# Mutating an antibody Fv against NrdH-redoxin

The starting design is an antibody Fv whose heavy chain (HC) and light chain (LC) sit across a helix and neighboring strands of the target, NrdH-redoxin from Bacillota. All structures and effects on binding described here are computed, not measured.

Starting design: VH: EVKLQESGPSLVKPSQTLSLTCSVTGDSIDLNSWSWIRQFPGNRLEYMGFVNFDGGTHYNPSLKSRISITRDTSKNQYYLDLNSVTTEDTAVYYCANGLLDYWGQGTTVTVSS VL: DIELTQSPATLSVTPGNSVSISCRASQSLLSKYKIQLLFWYQQKSHESPRLLIKYASELASGIPSRFSGSGSGTDFTLSINSVETEDLAVYFCQQSYTSLDTFGGGTKLEIK

Target: MDLKQVIFFAQKNGYETVEKLNNWNGYECYEPIMDSKKETEIGPPLLILVKGDKIRMSTPEEAFQQMDKC

Backbone model:
């Protein structure tokens, strides 16, 4: 899955763009980045996870586990 | 692979609520976004709205007083309710993912007395 | 709303010839990340739409190379090189530049 599709997915989910992270548990991992000019509610950190042709949001637990491995 | 399947009544009377279900397999509905689109006689496609991974919704302004999109994560289903229908709501209704690269087969709904 | 205007409404072609379908947007579809948020779909009779072209010019998975997309900003073209009989369909452009996706009015491709 190319970077254009990951950015588009992030934007459809209310984010601005992404930053590529280290792979985790067989996933390509991306940090969704908010526009710095937009204020959002505080919530658990989430990632965008890619495996093959599938793309989804992480659970909070998955995001936490990825952060621990980095 | 992601698969979507629409279900619900094929005939609805004017002034009633049109209620449809989309059953999703191969993905968890609480980890993605999901759309409803309809196609009128004569091929015109209209994007109706979506429900986001966090349960937030976004509706076409032309429908926002009548439309509701909800979900049941335990059944991996999401729903369309369209209130106060008229014959102008006769269409084929599609469910699709948020990126619109996976579509259901569509279900024909006729609004008639 | 972003309006998408397709032309022609109907196109008739002999197999083996090439065709082009136009989509014009009421505003630029180029994002600040240089992504053209314009897509093309094929819809055969009694089927749901099938994604053909992503981001104005990128061929979707499993789509024959005789299909191509071009254009930028407000003017976009779907081209079918050497049309085959199975290409009988309605073709739609679609934009996702805003949170409210919109579709072109469609172009019916007929085979002579």
């Amino acid at each position: 899955m190319d970077l254009k599709q990951v950015i588009f997915f992030a934007q459809k989910n209310g984010y601005e763009t992404v930053e590529k992270l280290n792979n985790w548990n067989g996933y390509e991992c991306y940090e969704p980045i908010m526009d710095s000019k937009k204020e959002t509610e505080i919530g658990p950190p989430l990632l965008i996870l890619v495996k093959g042709d599938k793309i989804r949001m992480s659970t909070p637990e998955e995001a936490f586990q990825q952060m621990d491995k980095c | 692979e992601v698969k979507l399947q629409e279900s619900g009544p094929s005939l609805v009377k004017p002034s009633q609520t049109l209620s449809l279900t989309c059953s999703v397999t191969g993905d968890s509905i609480d980890l993605n976004s999901w759309s409803w689109i309809r196609q009128f006689p004569g091929n015109r496609l209209e994007y109706m709205g979506f429900v986001n991974f966090d349960g937030g919704t976004h509706y076409n302004p032309s429908l926002k007083s009548r439309i509701s999109i909800t979900r049941d994560t335990s059944k991996n289903q999401y729903y369309l309710d369209l209130n106060s229908v008229t014959t102008e709501d006769t269409a084929v209704y599609y469910c699709a993912n948020g990126l619109l690269d996976y579509w259901g087969q569509g279900t024909t709904v006729t609004v008639s007395s | 709303d972003i309006e998408l205007t397709q032309s022609p409404a109907t196109l008739s072609v002999t197999p083996g010839n090439s065709v082009s379908i136009s989509c014009r947007a009421s505003q630029s579809l180029l994002s600040k990340y240089k992504i053209q948020l314009l897509f093309w779909y094929q819809q055969k009779s009694h089927e749901s739409p099938r994604l053909l072209i992503k981001y104005a010019s990128e061929l979707a998975s499993g789509i024959p190379s005789r299909f191509s997309g071009s254009g930028s900003g407000t003017d976009f073209t779907l081209s079918i090189n050497s049309v085959e009989t199975e290409d009988l369909a309605v073709y739609f452009c679609q934009q996702s530049y805003t949170s409210l996706d919109t579709f072109g009015g469609g172009t019916k491709l007929e085979i002579k």

Numbering runs sequentially along each chain, without an antibody scheme. Binder residues carry HC or LC, and unprefixed residues belong to the target.

On the helix, Phe8 is surrounded by HC Leu99, LC Leu37, LC Phe39, LC Tyr55 and LC Ser96, while Lys12 forms a salt bridge with LC Asp101. To one side, HC Phe53 lies against Asn13, Tyr15, Leu46 and Met57. To the other, LC Tyr33 meets Glu16 and Thr17. Each variant is built on and compared with the reference, the best design so far.

## HC Asn52Gly

HC Asn52Gly leaves predicted binding about the same and is not kept. This CDR-H2 asparagine only grazes Lys12 and Asn13, and glycine makes no lasting contact, so the side chain seems to contribute little.

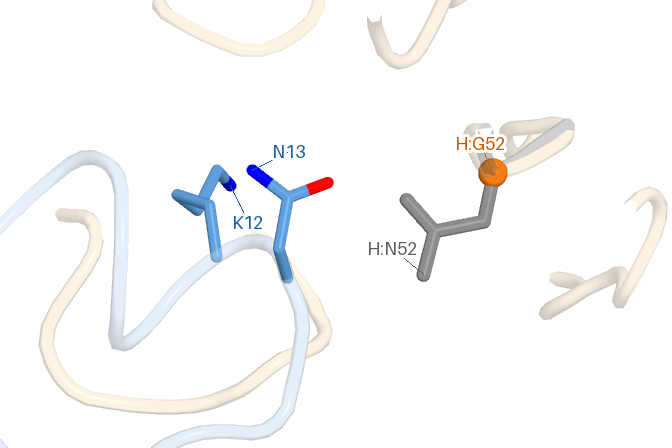
HC Asn52Gly near Lys12 and Asn13, with the old side chain gray, the new one orange and target residues blue. Only one of the repeated predictions is pictured each time, with dashes for its possible hydrogen bonds; the text goes by what most predictions agree on, which may be fewer bonds.

## HC Gly98Asn

HC Gly98Asn is computed to be favorable and becomes the reference. Glycine in CDR-H3 hardly reaches Lys12, whereas asparagine hydrogen-bonds to its backbone, plausibly anchoring the loop near the helix end. Elsewhere, HC Ser33 gains a hydrogen bond to Asn13, and LC Tyr33 meets Ile7.

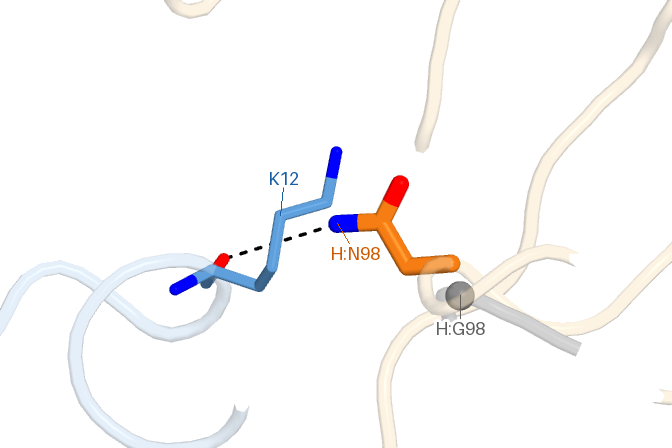
HC Gly98Asn beside target Lys12.

## HC Leu99Pro/LC Ile35Pro

HC Leu99Pro/LC Ile35Pro is predicted to diminish binding greatly and is discarded. In CDR-H3, leucine covers Phe8, Phe9 and Lys12, but proline retains only Phe8. The CDR-L1 proline keeps isoleucine's contacts with Lys4 and Ile7, although nearby LC Lys32 loses its salt bridge to Glu16. Proline restricts the backbone, so either loop could be responsible.

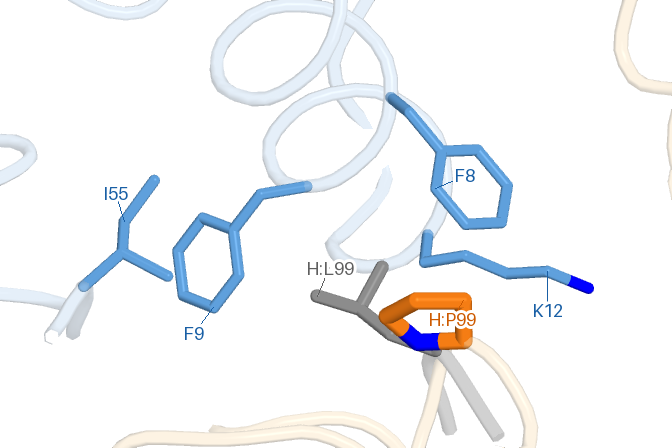
HC Leu99Pro with target Phe8, Phe9, Lys12 and Ile55.

## HC Leu99Thr/LC Tyr33Gln

HC Leu99Thr/LC Tyr33Gln is predicted to boost binding, and both mutations are carried forward. The smaller threonine stays against Phe8 and Lys12 but lets go of Phe9. In CDR-L1, glutamine preserves tyrosine's contacts with Ile7 and Thr17, and its flexible amide hydrogen-bonds to Gln11 instead of Glu16. The salt bridge from LC Lys32 to Glu16 disappears. Neither mutation can be credited alone.

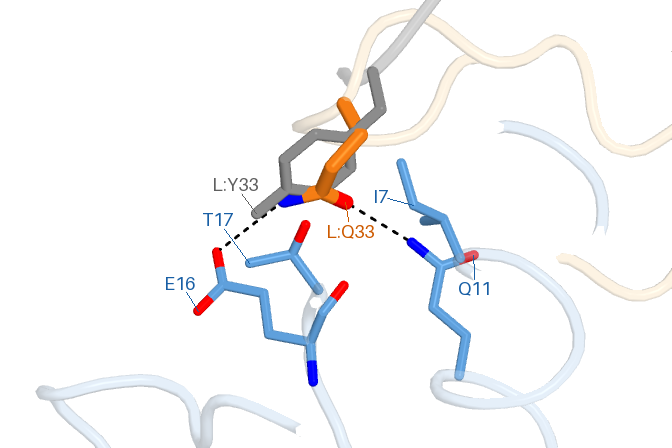
LC Tyr33Gln with target Ile7, Gln11, Glu16 and Thr17.

## LC Ser31Ile/Glu58Ser

LC Ser31Ile/Glu58Ser is computed to be neutral, so the reference stands. Isoleucine in CDR-L1 only skims the helix, as serine does. Removing the CDR-L2 glutamate relieves a like-charge approach to Asp2 but sacrifices a salt bridge with Lys4, and these effects may cancel.

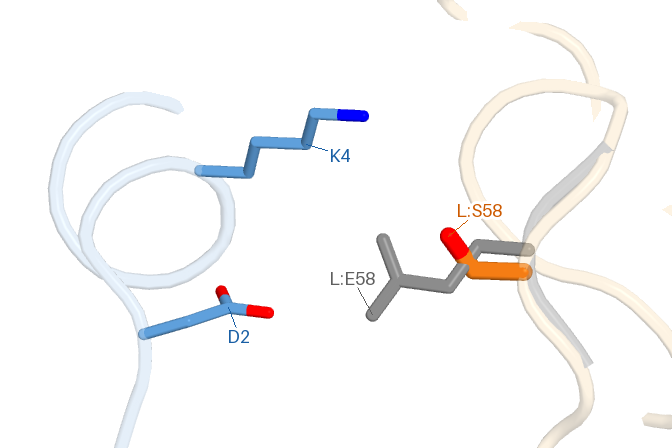
LC Glu58Ser near target Asp2 and Lys4.

## HC Leu31His/Asn32Gln

The CDR-H1 pair HC Leu31His/Asn32Gln is computed to be favorable and joins the reference. Histidine keeps the backbone-to-backbone hydrogen bond with Met57 but rests on Arg56, where leucine leans on Met57. Glutamine trades asparagine's Arg56 contact and its bond to the Ile55 backbone for contact with Phe9.

HC Thr99 also reaches Phe9, HC Ser33 adds a backbone hydrogen bond to Asn13, and LC Ser96 bonds to Lys12. The gain may therefore reflect a closer fit along the helix.

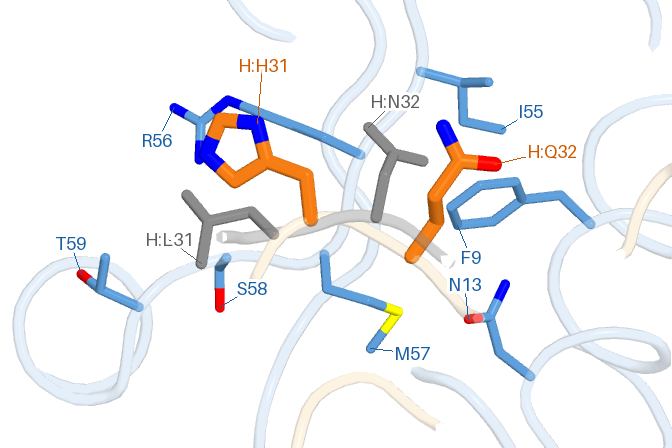
HC Leu31His/Asn32Gln with target residues including Phe9, Ile55, Arg56 and Met57.

## HC Asn52Leu/Thr99Gln

Predicted binding hardly moves with HC Asn52Leu/Thr99Gln, and neither mutation is kept. Leucine reaches Asn13 where asparagine has no stable contact, and glutamine covers Phe8, Phe9 and Lys12 just as threonine does. An added contact need not improve a design.

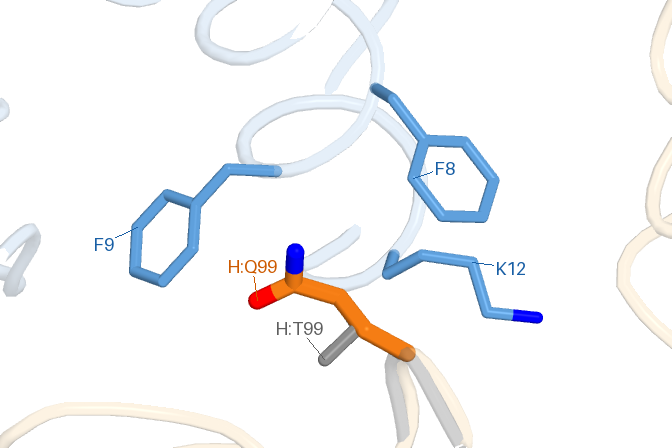
HC Thr99Gln with target Phe8, Phe9 and Lys12.

## HC Thr99Tyr/LC Asp101Glu

HC Thr99Tyr/LC Asp101Glu is computed to be strongly unfavorable and is dropped. Tyrosine keeps Phe8 and Phe9 and bonds to the Gln5 backbone, but leaves Lys12. Glutamate in CDR-L3 preserves the Lys12 salt bridge, while LC Ser96 loses its bond to that lysine. Both replacements are larger, and either might disturb the fit around Lys12.

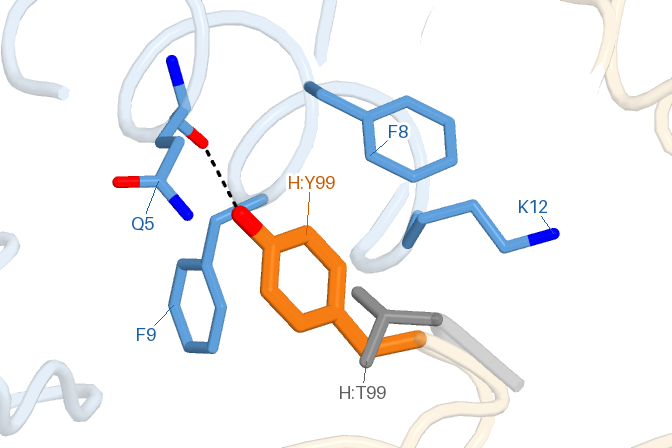
HC Thr99Tyr with target Gln5, Phe8, Phe9 and Lys12.

## HC Asn98Leu

HC Asn98Leu is predicted to diminish binding, so asparagine stays. Leucine lies against Lys12 and Asn13, but its side chain cannot hydrogen-bond to the Lys12 backbone. The backbone bond from HC Ser33 to Asn13 also goes, as do the links from HC Gln32 to Phe9 and LC Gln33 to Glu16. Since asparagine outperforms both glycine and the similarly sized leucine, its amide probably matters more than its bulk.

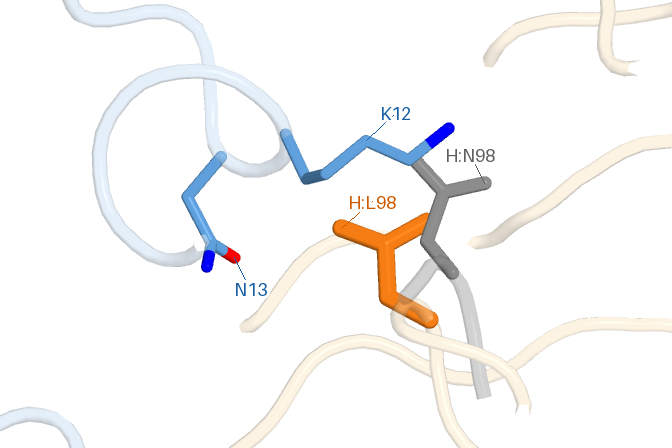
HC Asn98Leu beside target Lys12 and Asn13.

## HC Asp30Thr/LC Gln33Tyr

HC Asp30Thr/LC Gln33Tyr makes little computed difference and is not adopted. Either residue at HC 30 merely brushes Met57. The restored tyrosine gives up the Gln11 hydrogen bond but lies against Glu16, which regains its salt bridge with LC Lys32. Glutamine and tyrosine appear to offer comparable ways of covering this patch.

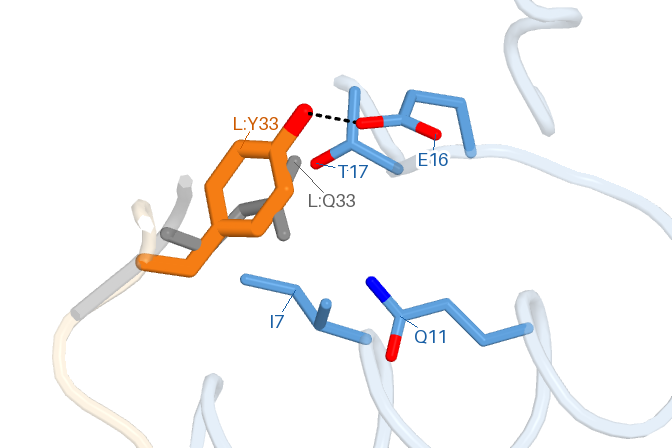
LC Gln33Tyr with target Ile7, Gln11, Glu16 and Thr17.

## HC Phe53Ile/LC Tyr55Arg

HC Phe53Ile/LC Tyr55Arg is predicted to diminish binding sharply, leaving the reference in place. Isoleucine retains Met57 but loses Asn13, Tyr15 and Leu46. Arginine in CDR-L2 retains Gln5 but loses Lys4 and Phe8, and the whole pose shifts. Broad aromatic rings likely suit these surfaces, and a positive charge may sit poorly near Lys4, but the two effects cannot be separated.

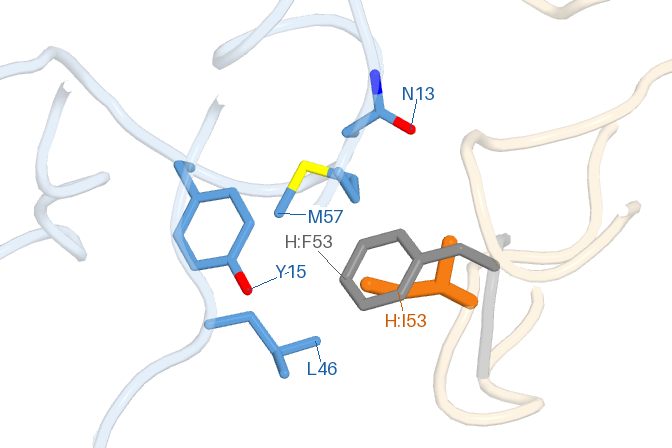
HC Phe53Ile with target Asn13, Tyr15, Leu46 and Met57.

## LC Leu100Ile

LC Leu100Ile has essentially no predicted effect and is not retained. Neither isomer makes sustained contact with the target from this CDR-L3 position.

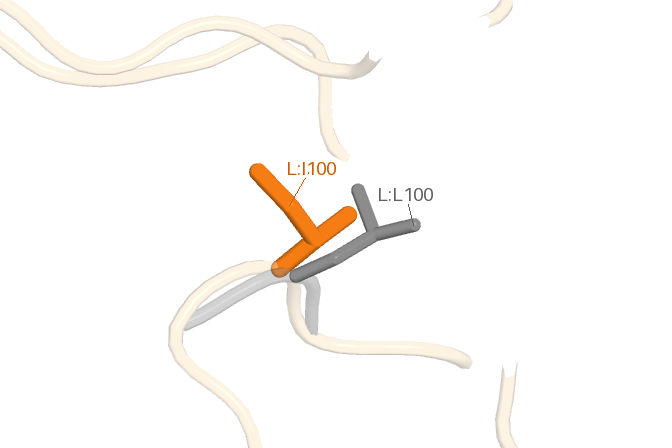
LC Leu100Ile, with no target residue close enough to draw.

## HC His31Asn/Thr99Val

With HC His31Asn/Thr99Val, computed binding stays level and the reference holds. Asparagine preserves the Arg56 contact and the Met57 backbone bond. Valine, shaped much like threonine, still meets Phe8, Phe9 and Lys12, suggesting that the hydroxyl is dispensable.

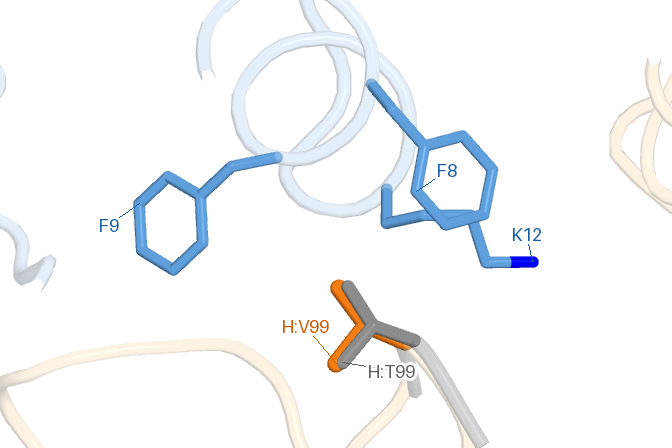
HC Thr99Val with target Phe8, Phe9 and Lys12.

## HC Asn98Leu/LC Tyr55Ala

HC Asn98Leu/LC Tyr55Ala is computed to be highly unfavorable and is set aside. Leucine again forfeits the bond to the Lys12 backbone, and alanine loses tyrosine's hold on Lys4, Gln5 and Phe8. The penalty exceeds that of HC Asn98Leu alone, which points to a contribution from the tyrosine.

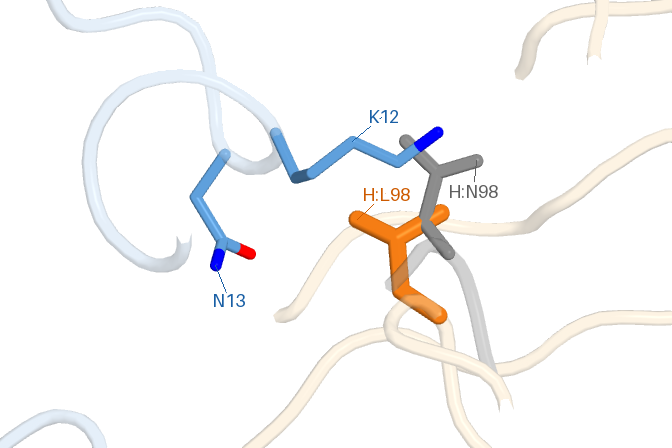
HC Asn98Leu with target Lys12 and Asn13.

## HC Ser33Thr/LC Asp101Ile

HC Ser33Thr/LC Asp101Ile is predicted to diminish binding severely and is rejected. In the reference, serine hydrogen-bonds to Asn13 and aspartate pairs with Lys12. The variant cannot be placed reliably on the target, so its contacts are unknown. Depriving Lys12 of its counter-charge is one plausible cause.

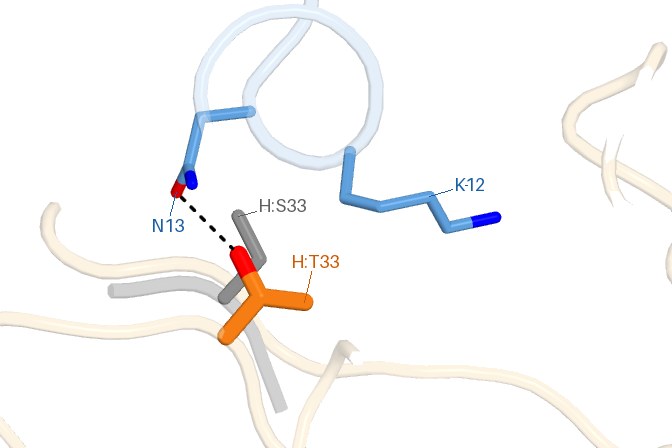
HC Ser33Thr with target Lys12 and Asn13.

## HC Ser33Phe/LC Phe39His

HC Ser33Phe/LC Phe39His is computed to be very unfavorable and is not kept. Again the modelled complex is too uncertain to interpret. Phenylalanine may crowd the spot where serine bonds to Asn13, or the more polar histidine may be a poorer partner for Phe8 than the original ring.

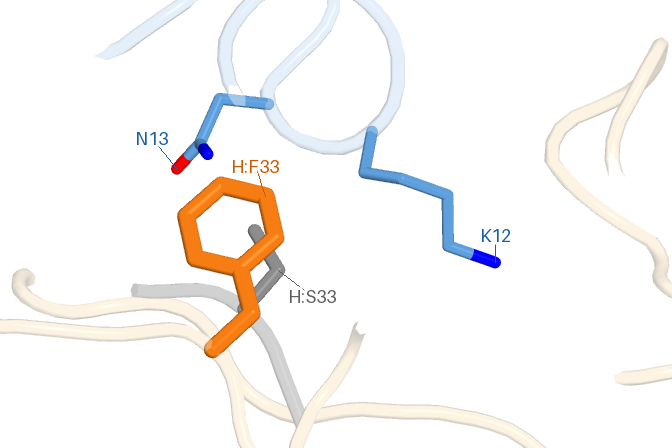
HC Ser33Phe with target Lys12 and Asn13.

## HC His58Gly/LC Lys34Asp

HC His58Gly/LC Lys34Asp is predicted to be neutral, and the reference is unchanged. Neither position engages the target steadily before or after, which probably explains why removing a ring from CDR-H2 and reversing a charge in CDR-L1 are tolerated.

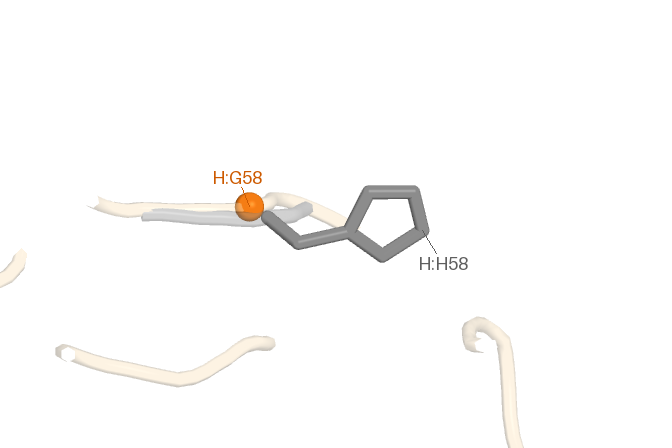
HC His58Gly, with no target residue near enough to show.

## HC His31Lys/LC Gln33Ser

HC His31Lys/LC Gln33Ser is predicted to diminish binding greatly and is discarded. Lysine keeps histidine's contacts but brings a positive charge beside Arg56. The short serine only grazes Ile7, Gln11, Glu16 and Thr17, losing glutamine's packing and its hydrogen bonds to Gln11 and Glu16. Repulsion, lost reach or both could be responsible.

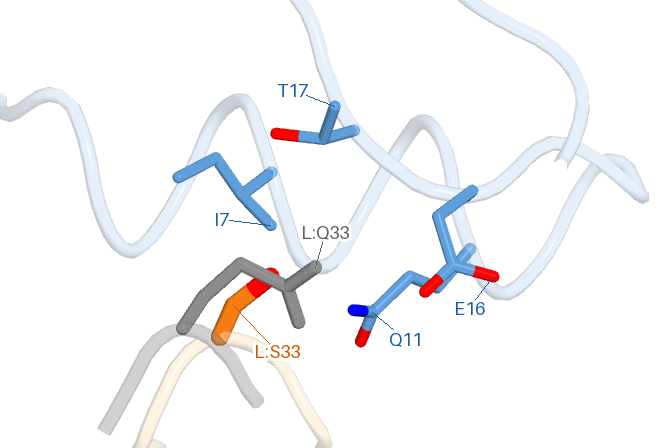
LC Gln33Ser with target Ile7, Gln11, Glu16 and Thr17.

## The final design and what the target wants

The best design combines HC Leu31His/Asn32Gln/Gly98Asn/Leu99Thr with LC Tyr33Gln. It is computed to be far more favorable than the start, and its interface is modelled with confidence.

Final design: VH: EVKLQESGPSLVKPSQTLSLTCSVTGDSIDHQSWSWIRQFPGNRLEYMGFVNFDGGTHYNPSLKSRISITRDTSKNQYYLDLNSVTTEDTAVYYCANNTLDYWGQGTTVTVSS VL: DIELTQSPATLSVTPGNSVSISCRASQSLLSKQKIQLLFWYQQKSHESPRLLIKYASELASGIPSRFSGSGSGTDFTLSINSVETEDLAVYFCQQSYTSLDTFGGGTKLEIK

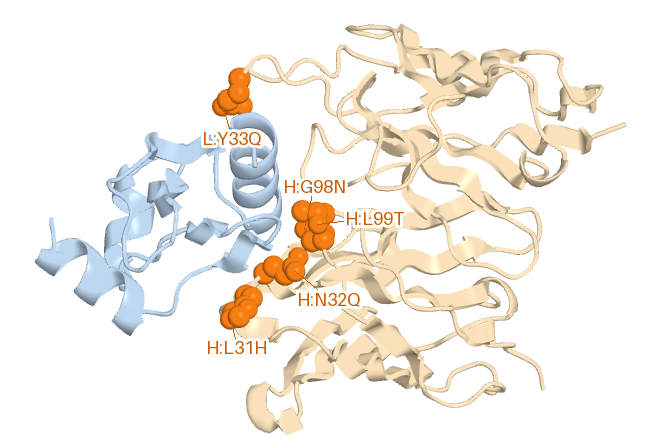
The final complex, with the target pale blue, the binder pale orange and side chains that differ from the start as orange spheres.

The predictions favor nonpolar cover over Phe8 and polar partners around Lys12 and Asn13. LC Leu37, LC Phe39 and LC Tyr55 supply that cover, with another aromatic ring, HC Phe53, spanning Tyr15, Leu46 and Met57. Among the polar partners, the amide of HC Asn98 has the clearest support. The small HC Ser33 and acidic LC Asp101 also appear important, though the evidence comes from paired mutations.

At the flanks, the models favor histidine or asparagine at HC 31 alongside HC Gln32, and a long hydrogen-bonding residue, glutamine or tyrosine, at LC 33. HC 99 accepts threonine, valine or glutamine against the helix.

With the same caution about paired mutations, the predictions argue against proline in the contacting loops, extra bulk around Lys12 and Asn13, positive charge beside Lys4 or Arg56, shortening LC 33, and removing the aromatic contacts or the Lys12 salt bridge.